The target is a FAS1-like dehydratase domain-containing protein from Chloroflexota.

Target sequence: MNNSLTQDQPGKIYGPYDVSVSKSQSDEYCRIFGISPRRSLPPLIYVAFALTKLINELGIISKDFETIHGGQEVKWHKPVTPGEKITAKCKLKSNIERKKIRFASITVEYISGNDTIGKSTTVIIIKQG

Starting minibinder sequence: MYIFHLPNGTVVEVSDEQFEKYMKELAPLFGVDPDDISLAYSFIHLGLQEKYAKPEYDYEDDN

A model of the two together, with the target as the first chain:
Amino acid sequence: MNNSLTQDQPGKIYGPYDVSVSKSQSDEYCRIFGISPRRSLPPLIYVAFALTKLINELGIISKDFETIHGGQEVKWHKPVTPGEKITAKCKLKSNIERKKIRFASITVEYISGNDTIGKSTTVIIIKQG
Amino acid sequence: MYIFHLPNGTVVEVSDEQFEKYMKELAPLFGVDPDDISLAYSFIHLGLQEKYAKPEYDYEDDN
């Protein structure tokens, strides 16, 4: 079964995942949270789409265990236009288990063409029930 | 009630009702199960961060 972090070592690569966000998707996201519209897309929408693809590949959303978002840090270098195709490359930074609680840290590099346009680090906490 | 601690130290309190409303609206956008509480927390945290604790950009946003 390939739906668990338990065997993965730091340095493991996930993806890459292709993410593209339309103007209408961005407008809906902004409306939901009351965010003022901008010419460029809000960067955290890409973090959310990449997280969805990563979680589906890892299979860490399950009724057999609880998965908690422990936070993220994001640095964004270049604006993204609607419809621009972004590649998300994910790497396992740390993966520590203590007392049936797993703390995993995943870095994501966001790439457009040949340019890294942003980076995020997300902490995921998995409690075995 | 859910409490979200954002990277800049801001704390946002979200009622159970508002949490469910967020997730019902976000689920179609991301193509996920609206009843997945673990995933809901993540998406709402990200949205609140974009609103109240936007990351510093290395570029100027013209908007």
């Amino acid at each position: 079964m390939n739906n668990s972090l338990t065997q993965d070592q730091p340095g493991k690569i996930y993806g890459p995942y292709d993410v593209s966000v339309s103007k209408s998707q961005s407008d809906e996201y902004c409306r939901i949270f009351g965010i003022s519209p901008r010419r460029s897309l809000p960067p955290l929408i890409y973090v959310a789409f990449a997280l969805t693809k990563l979680i589906n590949e890892l299979g860490i959303i399950s009724k057999d265990f609880e998965t908690i978002h422990g936070g993220q840090e994001v640095k964004w270098h270049k604006p993204v236009t609607p419809g621009e195709k972004i590649t998300a490359k994910c790497k396992l930074k740390s993966n520590i288990e203590r007392k049936k609680i797993r703390f995993a840290s995943i870095t994501v590099e966001y790439i457009s063409g040949n340019d890294t346009i942003g980076k995020s680090t997300t902490v995921i906490i998995i409690k075995q029930g | 009630m859910y409490i979200f601690h954002l990277p800049n130290g801001t704390v946002v309190e979200v009622s159970d009702e508002q949490f469910e409303k967020y997730m019902k609206e976000l689920a179609p956008l991301f193509g996920v199960d609206p009843d997945d509480i673990s995933l809901a927390y993540s998406f709402i945290h990200l949205g609140l961060q974009e609103k109240y604790a936007k990351p510093e950009y290395d570029y100027e946003d013209d908007n």

All structures and binding effects described here are computed predictions, not laboratory measurements.

How does the starting binder fare with S42F in its second helix and P55I and D62E in its tail?

Result: The mutant ties with the start in silico. F42 reaches beyond the target's H69 to a largely hydrophobic patch including L51, I55 and I124, and I55 in the binder adds contact with target P43 and L44. However, the tail loses its salt bridges to target R38 and R39. Gains and losses may cancel, and the start remains the current lead.

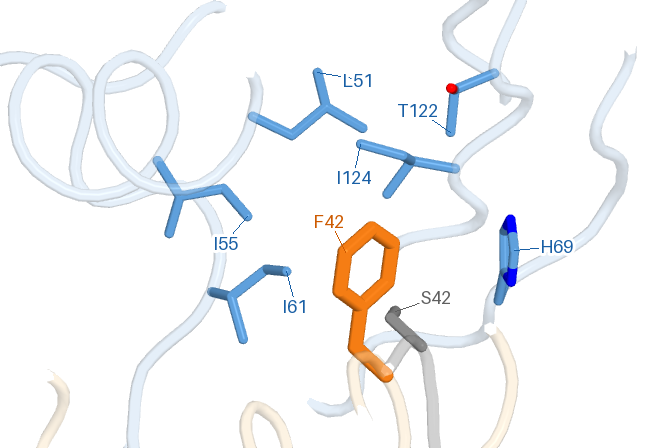
S42F among target L51, I55, H69 and I124, with the old side chain gray, the new one orange and target residues blue. The close-ups each come from a single predicted structure, whose polar contacts are dashed; only those that persist from model to model count as bonds in the text.

What do Q49R in the second helix and Y57T in the tail do?

Result: This mutant outperforms the start in silico and becomes the current lead. Like the glutamine, R49 lies against target L44, but it hydrogen-bonds to the backbone of Q72, a role suited to arginine's long reach. T57 gives up most of the tyrosine's contact with target P43 and W76. Either substitution could be responsible.

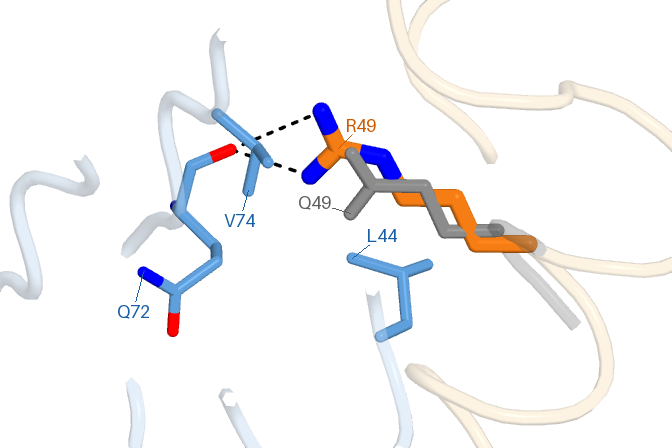
Q49R with target L44, Q72 and V74.

What happens with D36W between the helices, K51P in the second helix and P55R in the tail?

Result: The combination underperforms the current lead in silico. W36 gains contact with target I61, and R55 trades P43, L44 and V74 for W76 and H77. P51 loses the lysine's hydrogen bond to the target's F33 backbone. Proline also disrupts helices, making it a plausible but unproven cause.

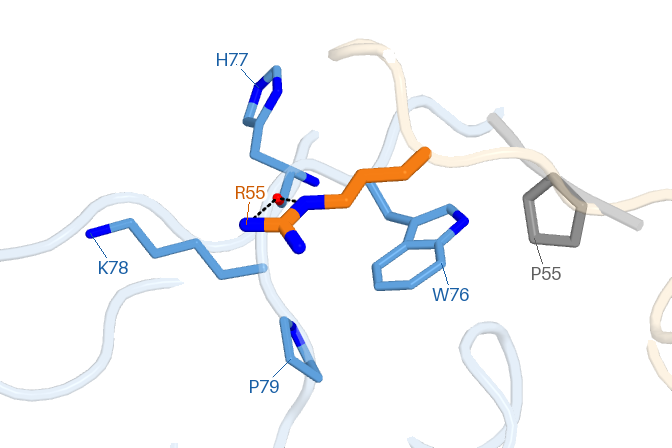
P55R near target W76 and H77, with the old binder laid onto the new pose.

How does D62E, near the tail's end, do alone?

Result: In silico, it matches the current lead, which stays. The longer acid forms a salt bridge and a backbone hydrogen bond with target R39, which the aspartate only grazed. Such exposed pairings may be worth little on a flexible tail.

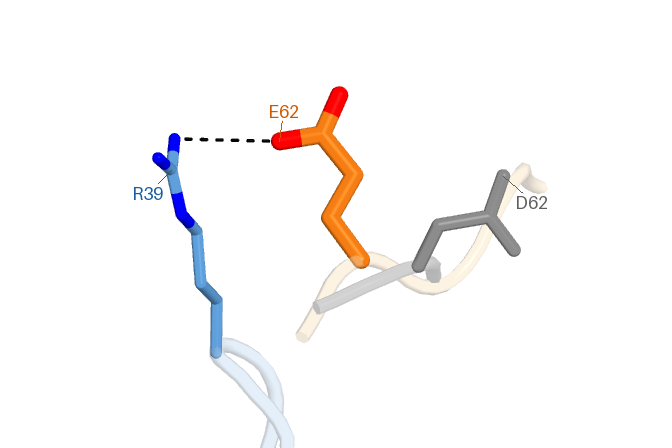
D62E beside target R39.

What follows from I44V and K51M in the second helix, with E56Q in the tail?

Result: The mutant underperforms in silico. Position 44 hardly meets the target either way. M51 stays against target I35 but cannot donate the lysine's hydrogen bond to F33, while Q56 loses a backbone hydrogen bond with target W76. Either loss could matter.

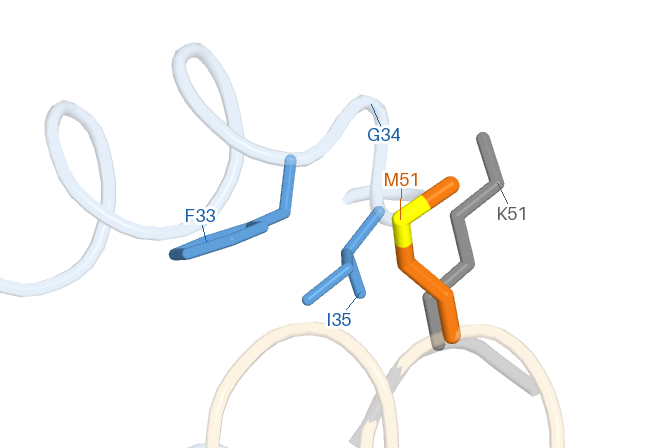
K51M with target F33, G34 and I35.

How do L29Y in the first helix, I44Y in the second and D58R in the tail fare?

Result: Together they underperform by a wide margin in silico. The complex cannot be modelled reliably, so the new contacts are unknown. In the current lead, L29 rests on target Q25 and Y29, I44 skims F33, and D58 hydrogen-bonds to W76 and H77. Added bulk or the reversed charge might be to blame.

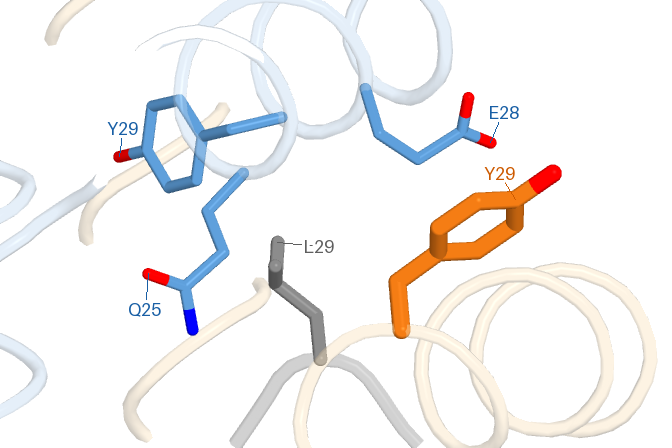
L29Y near target Q25, E28 and Y29.

What does T57S do in the tail?

Result: The in silico standing is unchanged, and the current lead is retained. Serine touches target W76, which threonine only brushed, but the methyl group that distinguishes them appears unimportant here.

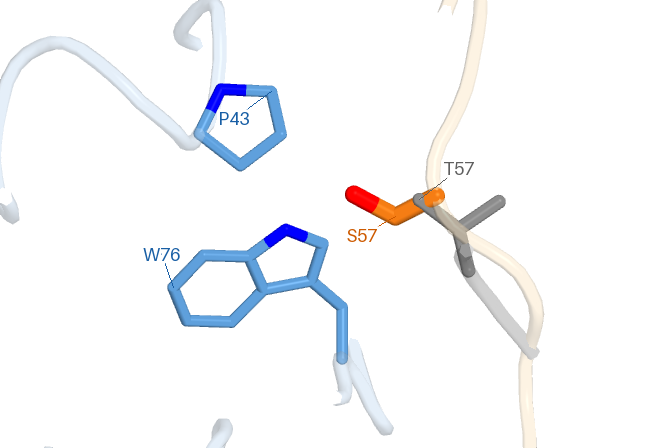
T57S with target P43 and W76.

What is the effect of F30S in the first helix, E50K in the second and D61A in the tail?

Result: This mutant severely underperforms in silico. Its position on the target is too uncertain to interpret. The substitutions remove an aromatic ring from target Y29, I45, A48 and F49, reverse a charge paired with R38, and delete a hydrogen bond to S40. Their individual costs cannot be separated.

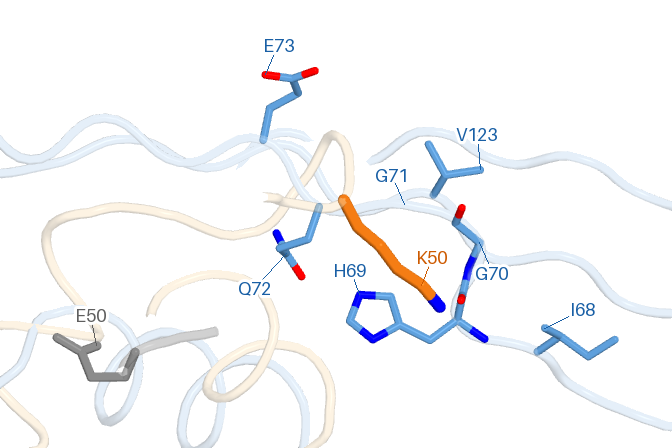
E50K with target I68 to E73 and V123, the mutant laid onto the earlier design's pose.

How does the tail respond to Y59I?

Result: The substitution underperforms the current lead in silico. Tyrosine spans target W76, H77, K78 and P79, whereas isoleucine scarcely reaches W76. Neighboring binder residues 56 and 58 also lose hydrogen bonds, suggesting that the broad ring holds this stretch in place.

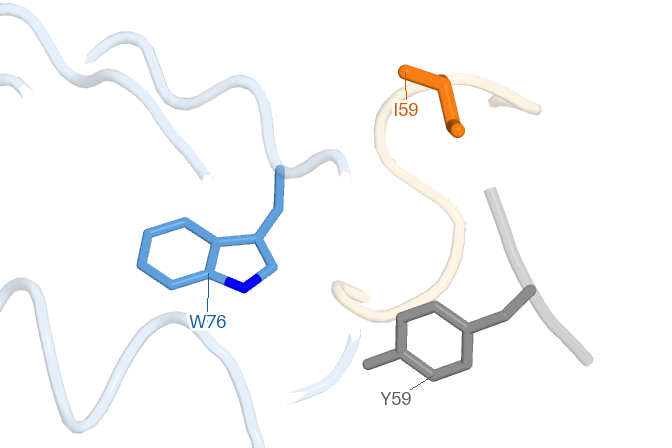
Y59I near target W76, with the old binder laid onto the new pose.

What comes of F43L, L46F and G47I, all in the second helix?

Result: In silico, the trio underperforms heavily. L43 makes only faint contact with target A48 and T52, F46 extends to L51 and Q72, and I47 presses against Y29 and F33. Binder L39 meanwhile loses target I55 and I61. Extra bulk at 46 and 47 may prevent the helix from seating properly.

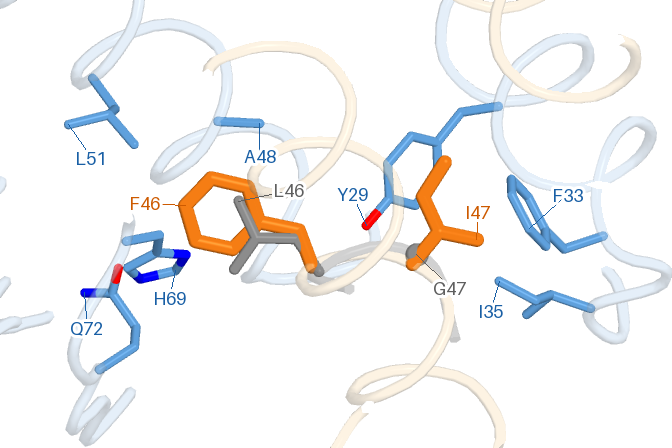
L46F and G47I among target Y29, F33, A48, L51, H69 and Q72.

What does D58N do in the tail?

Result: It draws level in silico, leaving the current lead in place. Asparagine loses the hydrogen bond to target H77 but still lies against it and keeps the backbone bond with W76. The negative charge therefore seems dispensable in this design.

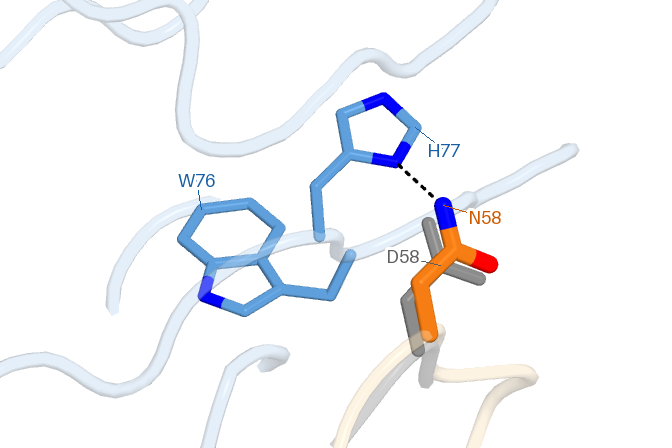
D58N beside target W76 and H77.

How do L29Q in the first helix and S38H and L39I in the second fare?

Result: The mutant underperforms in silico. Q29 leaves target Q25 and Y29 for E28, and H38 touches E66 and T67 without the serine's hydrogen bond to the T67 backbone. I39 keeps the leucine's partners. Lost hydrophobic contact at 29 is one possible explanation.

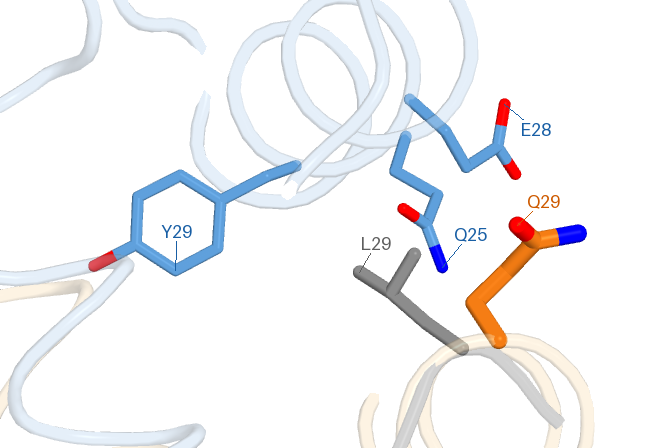
L29Q with target Q25, E28 and Y29.

What happens when the tail carries D61E?

Result: It neither outperforms nor underperforms in silico, so the current lead stands. Glutamate gives up the aspartate's contact with target R38 and hydrogen bond to S40, suggesting that the tail's tip contributes little.

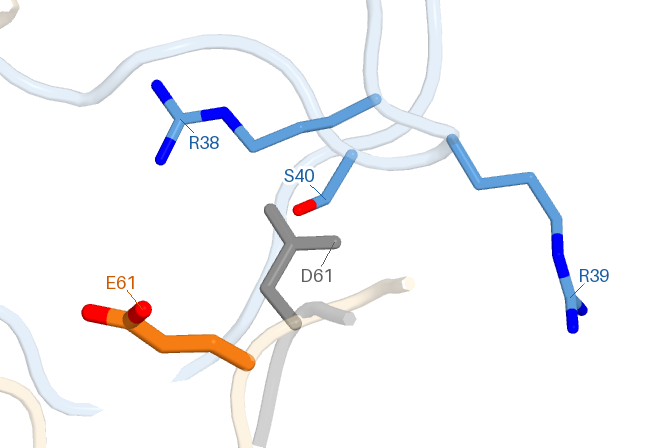
D61E near target R38, R39 and S40.

What about Y59E in the tail?

Result: Relative to the current lead, it underperforms in silico. Glutamate makes no lasting target contact, abandoning the surface from W76 to P79. Since isoleucine also falls short, this site seems to favor an aromatic ring over either charge or hydrophobicity alone.

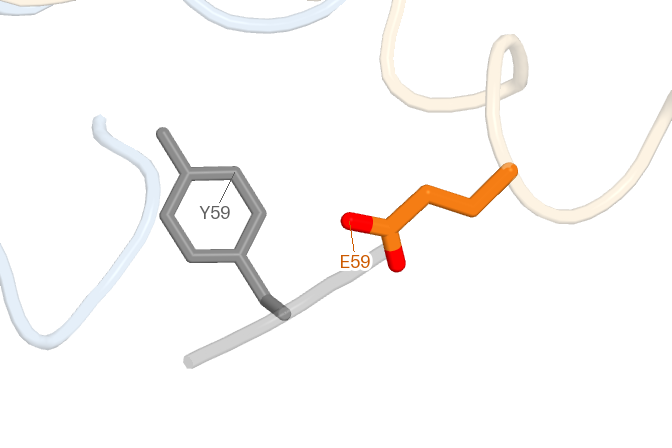
Y59E, with the old binder laid onto the new pose and no target residue close enough to draw.

What do E50L in the second helix and K54Y in the tail bring?

Result: The pair underperforms in silico. Y54 removes a positive charge near target R38 and touches L44 and W76. L50 keeps contact with target I35 and P42 but loses the salt bridge to R38 and the hydrogen bond to the L44 backbone. Those polar losses may outweigh the new packing.

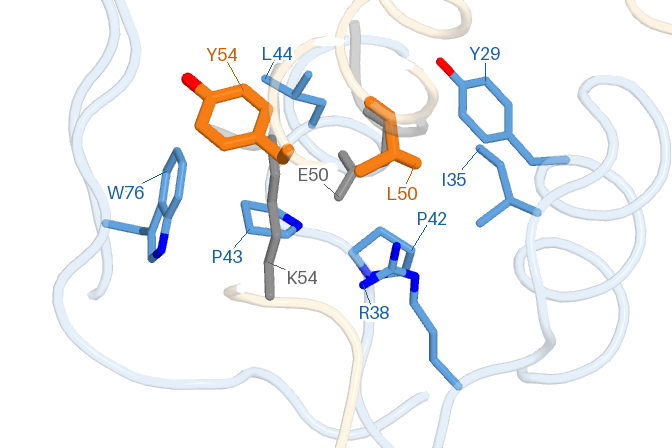
E50L and K54Y among target Y29, I35, R38, P42, L44 and W76.

How does E56I fare in the tail?

Result: The mutant is on a par in silico, and the current lead continues. Isoleucine touches target K75 and preserves the backbone hydrogen bond with W76, an interaction that needs no particular side chain.

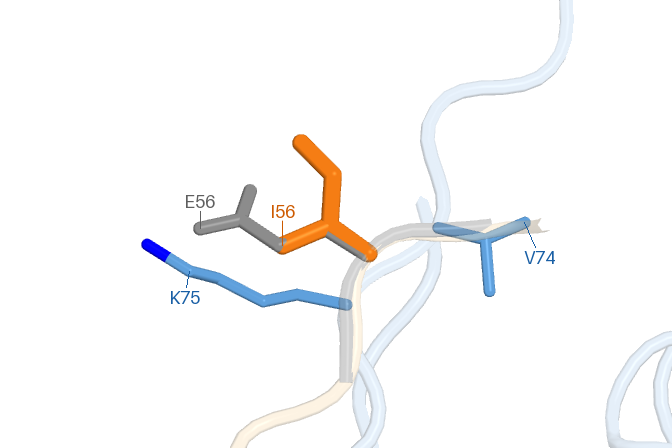
E56I with target V74 and K75.

What does F30Y do in the first helix?

Result: In silico performance holds steady, so the substitution is not adopted. Tyrosine stays against target A48 and F49 but leaves Y29 and I45, while binder E50 gains a hydrogen bond to target Y29. This looks like an even exchange.

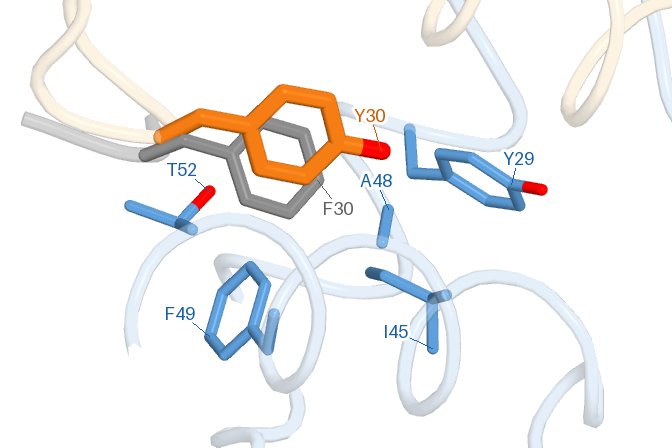
F30Y among target Y29, I45, A48, F49 and T52.

How does F43L in the second helix do by itself?

Result: It outperforms the current lead in silico and takes its place. Leucine keeps contact with target A48 and adds T52, which binder F30 now also reaches. The smaller side chain probably fits this helical face better. The poor showing of the earlier mutant containing F43L thus points to L46F, G47I or the combination.

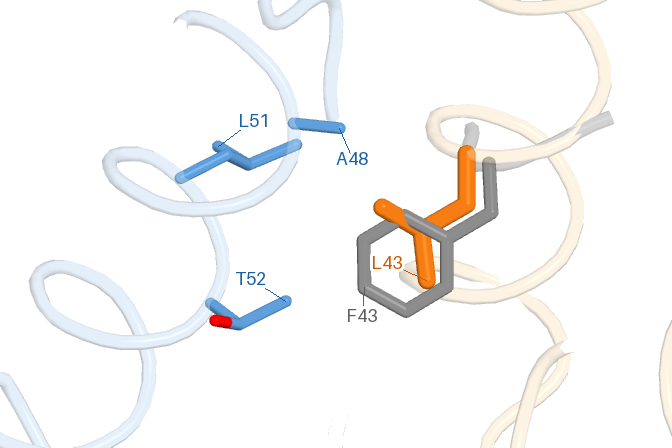
F43L with target A48, L51 and T52.

What happens when F30Y in the first helix joins P55L and E56D in the tail?

Result: The mutant outperforms in silico, becoming the current lead. Y30 leaves target Y29 but keeps A48, F49 and T52. L55 exchanges target L44 for W76 while retaining P43 and V74, and D56 adds a salt bridge to K75 alongside its backbone bond with W76. F30Y alone was neutral in the previous background, hinting at the tail substitutions, though neither is tested separately.

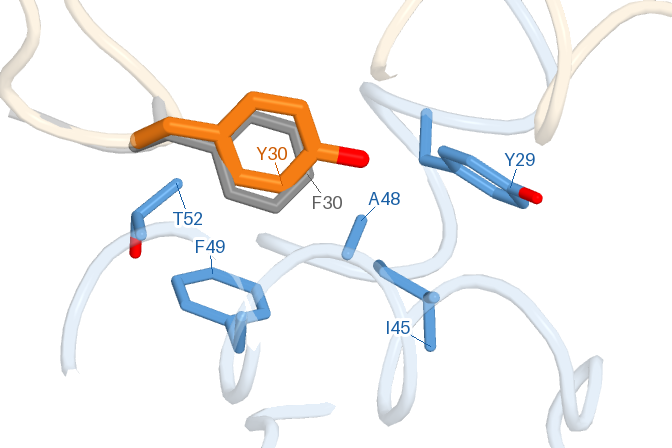
F30Y with target Y29, I45, A48, F49 and T52.

This last mutant is the best overall. Carrying F30Y, F43L, Q49R, P55L, E56D and Y57T, it far outperforms the start in silico and has a confidently predicted interface.

Final sequence: MYIFHLPNGTVVEVSDEQFEKYMKELAPLYGVDPDDISLAYSLIHLGLREKYAKLDTDYEDDN

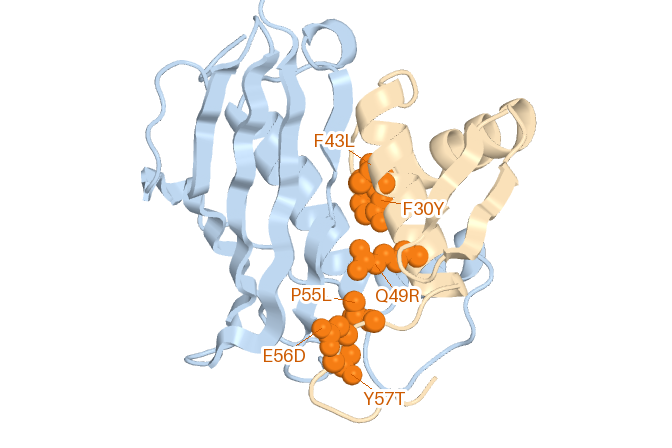
The final complex, with the target pale blue, the binder pale orange and side chains that differ from the start as orange spheres.

The predictions favor a binder that covers the target's hydrophobic helical surfaces. Binder Y22 and L26 meet target I32 and F33, L29 meets Y29, and an aromatic ring at 30 meets A48 and F49. Leucine is preferred to phenylalanine at 43, against target A48 and T52. Polar groups complete this core: binder R49, E50 and K51 all hydrogen-bond to the target's backbone, although their individual worth is not isolated.

In the tail, the predictions favor backbone pairing with target W76 through positions 56 and 58, and tyrosine at 59 across W76 to P79. The best design also places leucine at 55, a small residue at 57 and an acid at 56 beside target K75. They argue against isoleucine or glutamate at 59 and, less conclusively, against crowding 46 and 47, removing the ring at 30, or stripping the polar groups from 50 and 51. Adjusting the acids at 61 and 62 brings no predicted gain.